# Tuning a minibinder against a glutaredoxin-like protein

The target is a glutaredoxin-like protein from Bacillota.

Target sequence: MNVQFYSRPNCTLCEDARMMLQLVKEDVELHIEEINIEDNDDIHEKYLLRIPVIESNGVVIQEGRIDYPTLLEAFTS

Starting binder sequence: DRAMRAFFEGIFADPDARAEFERFMARMAADYEALLNAPDADSPRVRWRIRMTGRPMQRLERLYAEWKRRNQ

The predicted pose of the binder on its target:
Amino acid sequence: MNVQFYSRPNCTLCEDARMMLQLVKEDVELHIEEINIEDNDDIHEKYLLRIPVIESNGVVIQEGRIDYPTLLEAFTS
Amino acid sequence: DRAMRAFFEGIFADPDARAEFERFMARMAADYEALLNAPDADSPRVRWRIRMTGRPMQRLERLYAEWKRRNQ
């Protein structure tokens, strides 16, 4: 399953989200593309007030304060 | 493991990150207990949720205890 993870440096909520994605990845086959929003102006404008953002296939799974039980639901087949 | 160790190094430097981690662990523990007590706890879906909550809890508790020893 391919996942886009939008983040920036020095972001506490982004560190939490990254940790949770790593927990899922140990038992679920995930390809995580981490995108630093500071690298692209359009992405920065779109995601700045929303990060961290976890997306798959253009659909937001969760954003902001990531809830692990809700995150697991997204990876339940 | 590298991501988990980097995360714990961040906790040491930032009290807000540490508080958020402790809240996360409490949420996982509460969810784990609720899953074990669910009327459908024997279903494959709930059993998967139990495993995916319990294993990470144990791992994170060990890593956090290890980090605390190193940083006392």

All structures and binding effects described here are computed, not measured.

## The binder's first two helices

Trial 1 changes the binder's aspartate 1 to serine and phenylalanine 21 to isoleucine, which is predicted to improve binding greatly. Asp1 sits near the target's Glu26, acid beside acid, whereas neutral Ser1 makes a backbone hydrogen bond to it. In helix 2, Ile21 rests against target Met19, which Phe21 only grazes. Relief of repulsion is a plausible cause, but the pose also shifts, and neither mutation can be credited alone. This variant becomes the baseline.

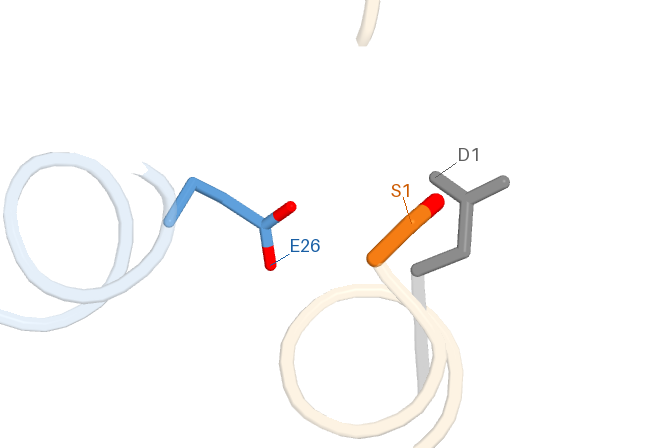
Aspartate 1 to serine beside target Glu26, with the old binder laid onto the new pose, the old side chain gray, the new one orange and target residues blue. Here and below, any dashes link polar atoms that lie close in one sampled model; the text follows the consensus of the predictions, so the two can differ.

Trial 2 takes phenylalanine 24 to tyrosine and arginine 59 to lysine. The predicted binding outlook is very negative. The binder's Phe24 lies against target Asp16, Met19, Met20 and Leu23, a mostly nonpolar patch that may be a poor home for a hydroxyl. Tyr24 loses the Leu23 contact, while position 59, in helix 3, stays marginal. The baseline stands.

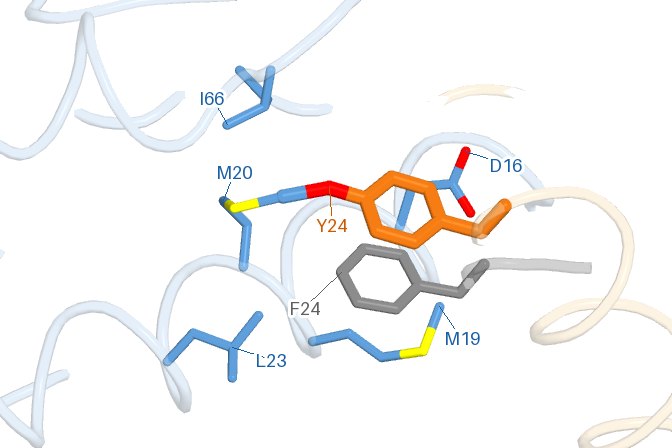
Phenylalanine 24 to tyrosine among target Asp16, Met19, Met20, Leu23 and Ile66.

Trial 3 pairs phenylalanine 8 to tryptophan with arginine 23 to asparagine. Predicted affinity worsens sharply. In helix 1, Trp8 keeps the old ring's contacts with target Met19, Gln22 and Leu23 and adds a hydrogen bond to Glu26, though the binder's Ser1 loses its own. In helix 2, Asn23 gives up target Thr12 and a salt bridge to Asp16, presumably because it is short and uncharged.

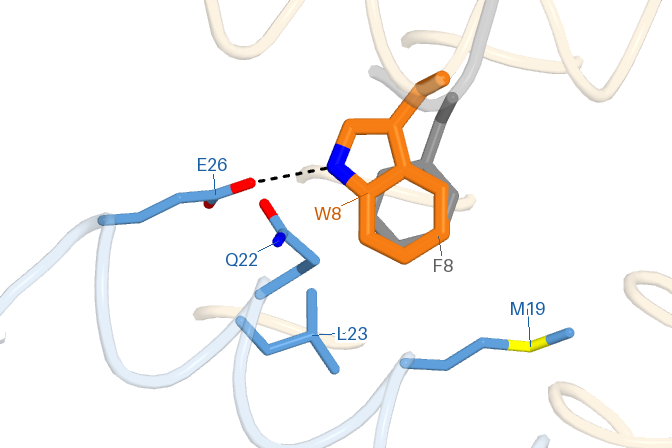
Phenylalanine 8 to tryptophan beside target Met19, Gln22, Leu23 and Glu26.

In trial 4, changing methionine 4 to phenylalanine and arginine 59 to alanine is expected to impair binding severely. The binder's flexible Met4 fits against target Leu23 and Glu26, where a rigid ring may not, while its Arg59 only skims target Glu26 and Asp27. The variant cannot be placed reliably, so this remains conjecture.

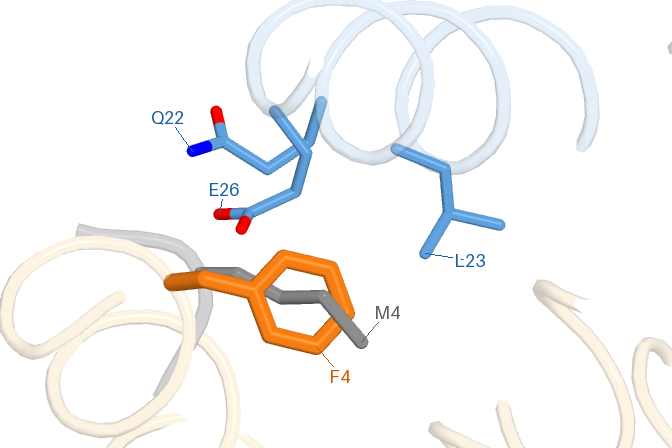
Methionine 4 to phenylalanine, laid onto the baseline pose near target Gln22, Leu23 and Glu26.

For trial 5, methionine 28 to isoleucine with arginine 59 to tyrosine, the computed binding outlook is roughly neutral. The binder's Met28 leans on target Tyr68, whereas Ile28 only brushes that ring and target Met20. Position 59 loses its already faint contacts. Both positions seem to tolerate some change, but the baseline is kept.

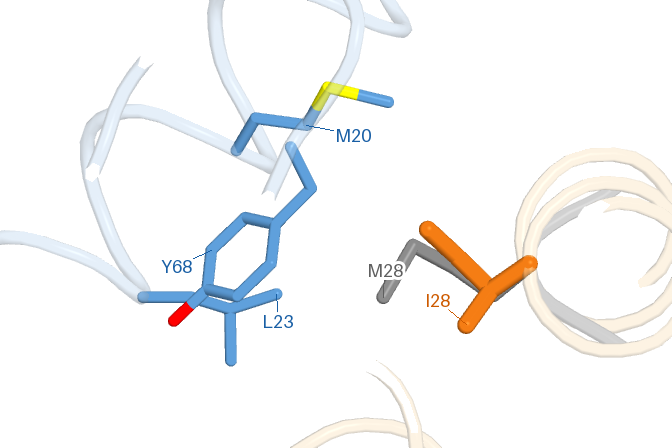
Methionine 28 to isoleucine near target Met20, Leu23 and Tyr68.

## Around the target's Asp16 and Met20

Trial 6 combines phenylalanine 24 to leucine with arginine 27 to glutamine. Predicted affinity falls steeply. In the baseline, the binder's Arg27 forms a salt bridge with target Asp16, lies along Met20 and the like-charged Arg65, and hydrogen-bonds to the backbone of Ile66. No dependable pose emerges for the variant, which lacks both that charge and the neighboring aromatic ring.

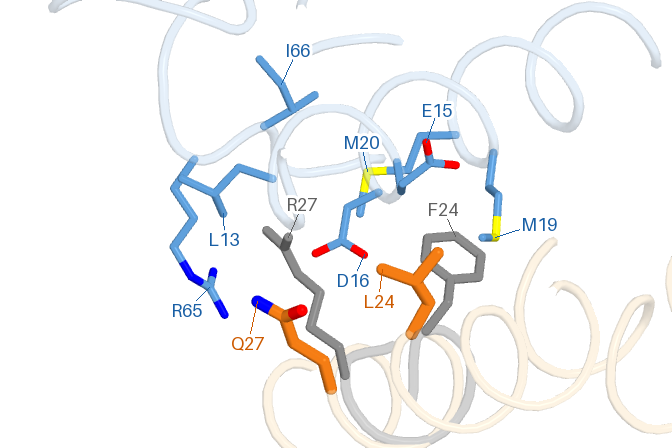
Arginine 27 to glutamine and phenylalanine 24 to leucine, laid onto the baseline pose near target Asp16, Met19, Met20, Arg65 and Ile66.

Trial 7 changes phenylalanine 7 to valine and arginine 27 to isoleucine, which is predicted to weaken binding greatly. The binder's Val7 hardly reaches target Gln22, where the ring rests in the baseline. Its Ile27 keeps only glancing contact with target Asp16, Met20 and Arg65, and a hydrocarbon side chain can supply neither the salt bridge nor the hydrogen bond.

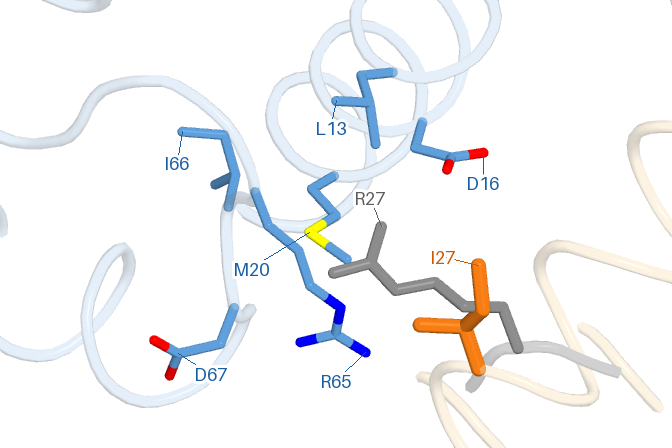
Arginine 27 to isoleucine near target Asp16, Met20, Arg65 and Ile66.

Trial 8 takes glutamate 20 to glutamine and phenylalanine 24 to leucine. The modelled binding outlook is very poor. The binder adopts a different pose, with Gln20 hydrogen-bonding to target Asp67 and Thr70, and Leu24 lying against target Pro69, Leu72 and Glu73. Both leucine variants fail to hold the baseline pose, suggesting that the ring at position 24 helps seat helix 2.

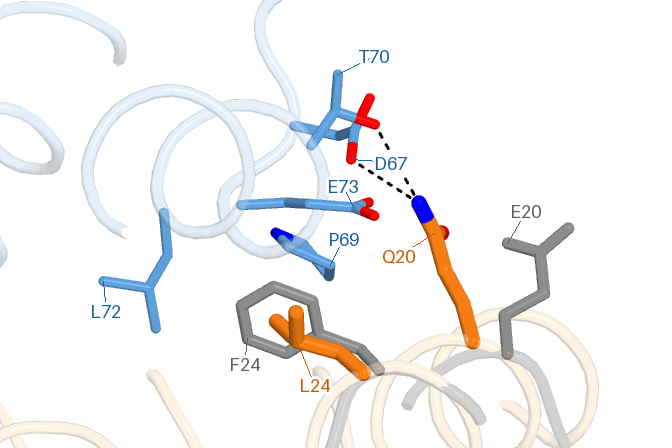
Phenylalanine 24 to leucine and glutamate 20 to glutamine near target Asp67, Pro69, Thr70, Leu72 and Glu73, with the old binder laid onto the new pose.

## Helix 3 and its neighbor, helix 2

Trial 9 pairs tryptophan 48 to arginine with threonine 53 to alanine. Predicted affinity is about the same. The binder's Trp48 covers target Pro69, Leu72 and Glu73, and Arg48 trades that packing for a salt bridge to Glu73, perhaps an even exchange. Position 53 stays at the fringe of target Tyr68 and Pro69. Neither mutation is kept.

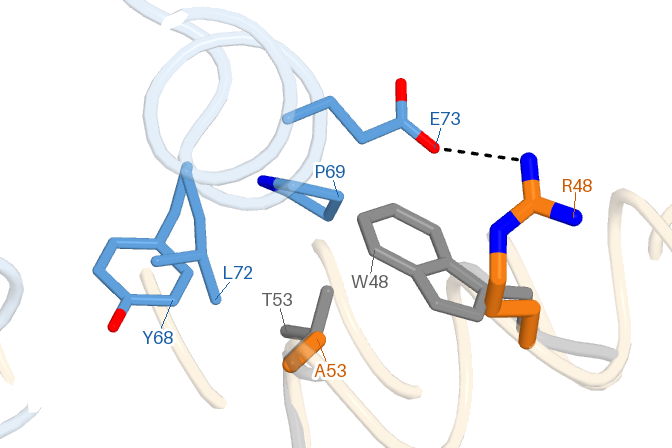
Tryptophan 48 to arginine and threonine 53 to alanine beside target Tyr68, Pro69, Leu72 and Glu73.

In trial 10, changing arginine 27 to lysine and arginine 55 to methionine is expected to impair binding badly. Lysine keeps the charge but lacks arginine's broad hydrogen-bonding head, and methionine cannot replace the salt bridge from binder Arg55 to target Asp27. Either could matter, but the pose is too uncertain to tell.

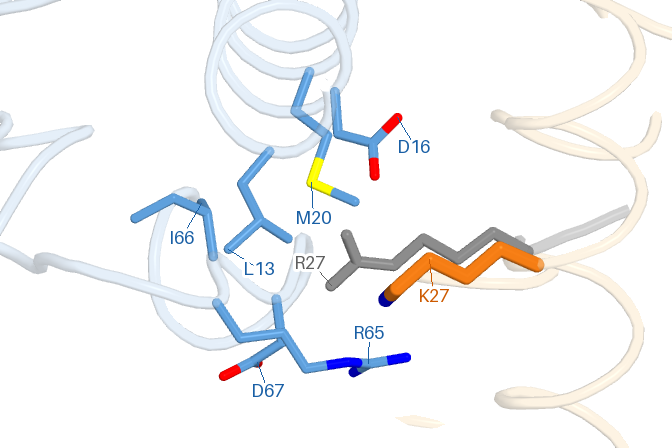
Arginine 27 to lysine, laid onto the baseline pose near target Asp16, Met20, Arg65 and Ile66.

For trial 11, arginine 23 to histidine with proline 56 to leucine, the predicted binding outlook is strongly negative. The binder's Leu56 keeps proline's contacts with target Leu23 and Tyr68. Its His23, shorter than arginine and mostly neutral, loses the salt bridge to target Asp16 and scarcely reaches Thr12. This echoes trial 3, although leucine's bulk may also contribute.

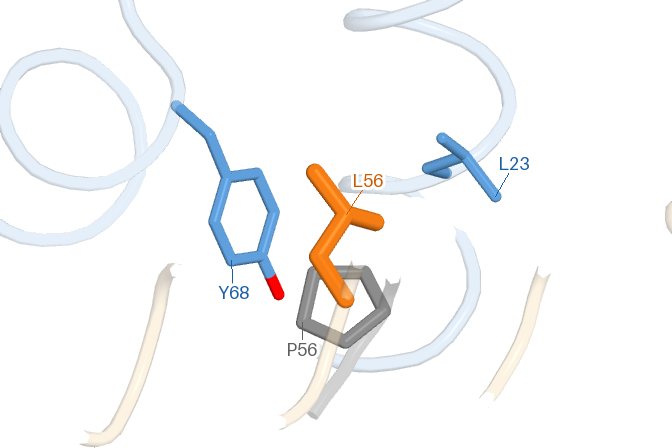
Proline 56 to leucine beside target Leu23 and Tyr68.

Trial 12 combines glutamate 20 to lysine with proline 56 to alanine. Predicted affinity improves. The binder's Lys20 only grazes target Glu15, but it removes an acid from beside that residue, and binder Arg23 gains a salt bridge there. Ala56 keeps target Tyr68, loses Leu23, and may steady helix 3, since proline interrupts helical hydrogen bonding. Both mutations enter the baseline, their separate shares unknown.

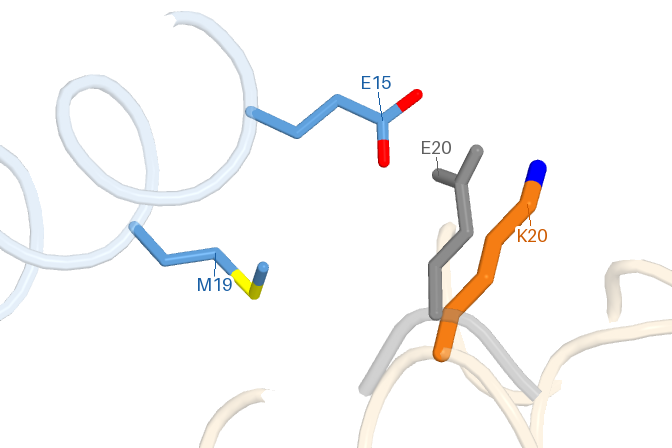
Glutamate 20 to lysine near target Glu15 and Met19.

Trial 13 changes alanine 17 to glycine and isoleucine 21 to phenylalanine, which is predicted to improve binding. Local contacts do not explain this: position 17 makes no lasting contact, and either residue at 21 only brushes target Met19. Elsewhere, the binder's Arg49 reaches target Thr70, and its Ala56 and Leu60 settle against target Leu23 as its Phe8 withdraws. Both mutations are carried forward, restoring the starting residue at 21.

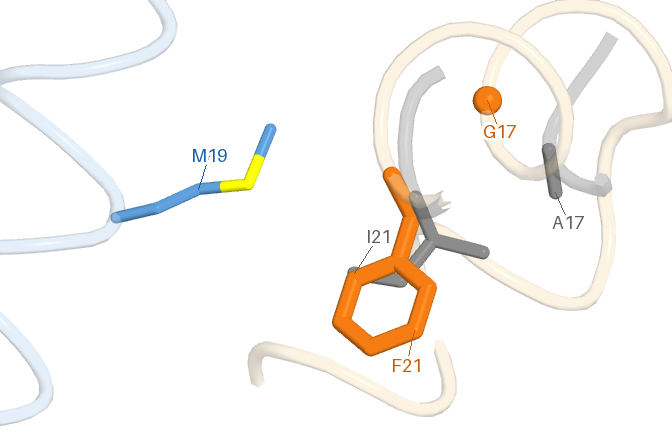
Isoleucine 21 to phenylalanine and alanine 17 to glycine, with target Met19.

Trial 14 takes tryptophan 48 to phenylalanine and threonine 53 to tryptophan. The computed binding outlook is very unfavorable. The binder's Phe48 lets go of target Leu72 and Glu73, while its Trp53 presses on target Tyr68 and Pro69. Over in helix 2, Arg23 loses target Thr12 and its salt bridges to Glu15 and Asp16, so the redistributed bulk may tilt the binder.

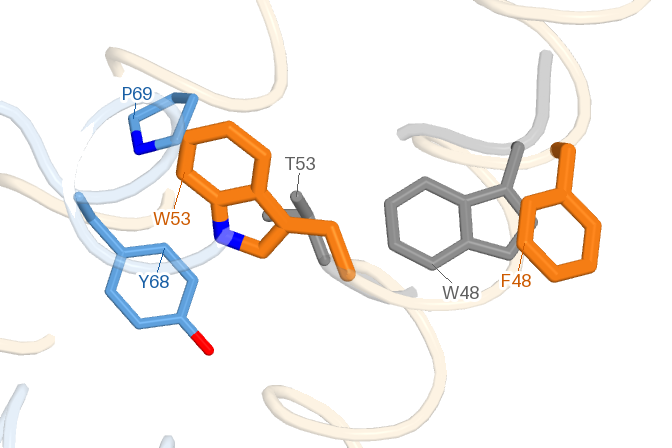
Tryptophan 48 to phenylalanine and threonine 53 to tryptophan near target Tyr68 and Pro69, with the old binder laid onto the new pose.

## Along the target helix from Asp16 to Glu26

Trial 15 pairs serine 1 to histidine with threonine 53 to glycine. Predicted affinity is roughly maintained. The binder's His1 keeps the backbone hydrogen bond to target Glu26 but loses the one from serine's side chain, and its Gly53 stays peripheral to target Tyr68. Avoiding an acid at position 1 may matter more than having a hydroxyl. The baseline is unchanged.

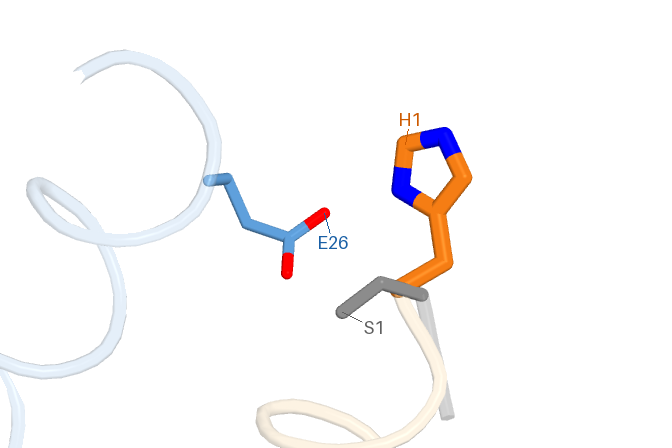
Serine 1 to histidine beside target Glu26.

In trial 16, changing arginine 27 to histidine and tryptophan 48 to lysine is expected to impair binding. The binder's His27 hydrogen-bonds to target Asp16, Arg65 and the Ile66 backbone, but forms no salt bridge. Its Lys48 loses hold of target Leu72 and Glu73, and helix 3 also loses salt bridges to target Asp67 and Asp27. The new hydrogen bonds apparently do not cover these losses.

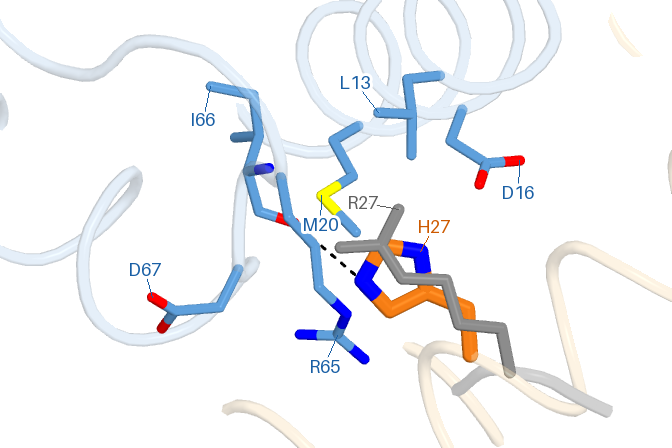
Arginine 27 to histidine near target Asp16, Met20, Arg65 and Ile66.

For trial 17, phenylalanine 7 to tryptophan with phenylalanine 24 to tyrosine, the modelled binding outlook is negative. The binder's Trp7 keeps target Met19 and Gln22 but loses Arg18, and its Tyr24 retains only target Met19. Binder Phe8 and Ile11 also come away from that methionine, suggesting that the larger rings disturb a close fit.

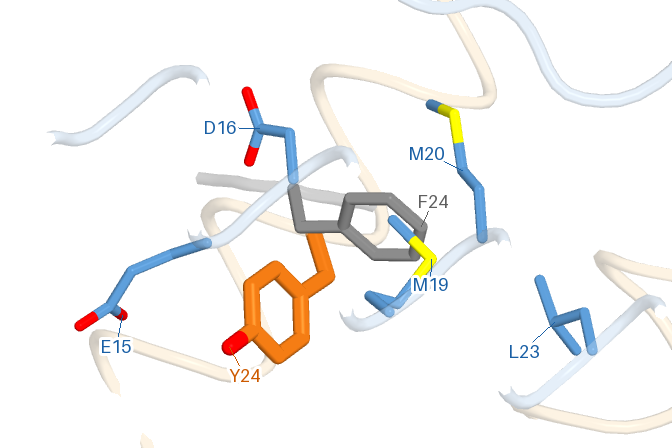
Phenylalanine 24 to tyrosine among target Glu15, Asp16, Met19, Met20 and Leu23.

Trial 18 combines phenylalanine 24 to isoleucine with threonine 53 to tyrosine. Predicted affinity worsens. The binder's Ile24 holds target Asp16, Met19 and Met20 but misses Leu23, while its Tyr53 rests on target Pro69. Being nonpolar may not be enough at position 24, although added bulk at 53 could share the blame.

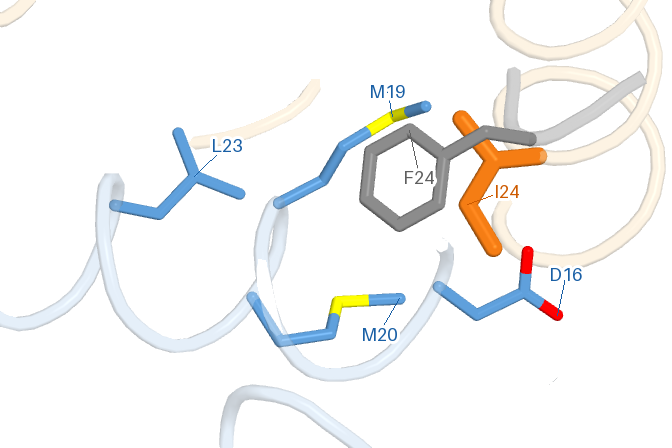
Phenylalanine 24 to isoleucine among target Asp16, Met19, Met20 and Leu23.

## The whole interface

The best design is the baseline from trial 13, predicted to bind far better than the start. It carries aspartate 1 to serine, alanine 17 to glycine, glutamate 20 to lysine and proline 56 to alanine, and its interface is modelled with confidence.

Final binder sequence: SRAMRAFFEGIFADPDGRAKFERFMARMAADYEALLNAPDADSPRVRWRIRMTGRAMQRLERLYAEWKRRNQ

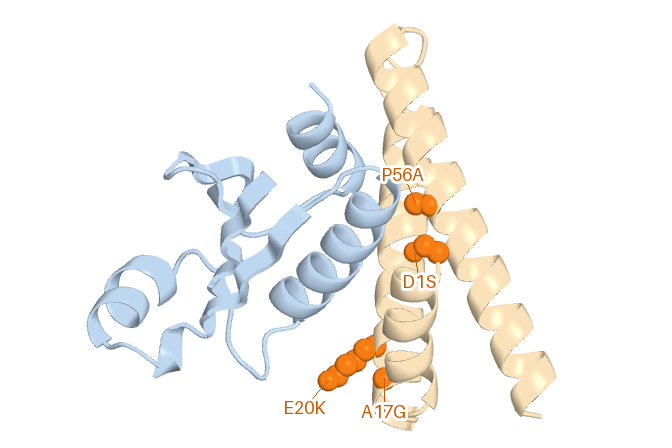
The final complex, with the target pale blue, the binder pale orange and side chains that differ from the start as orange spheres.

The predictions favor a nonpolar center over the target's Met19, Met20 and Leu23. The binder supplies it with Phe24, supported by Met4, Phe7, Phe8, Ile11, Ala56 and Leu60. Around this center, they favor positive side chains facing the target's acids: binder Lys20 at target Glu15, Arg23 at Glu15 and Asp16, Arg27 at Asp16, Arg55 and Arg59 at Asp27, and Arg45 and Arg49 at Glu73.

Because mutations come in pairs, rules for single positions are inferences. The most consistent are to keep the binder's Phe24, Arg23 and Arg27, since every variant replacing one is predicted to bind worse, while positions 28, 48, 53 and 59 accept some substitutions. The predictions lean toward a small residue at binder position 53 and alanine at 56, and away from acids at 1 and 20 or larger rings on helix 1.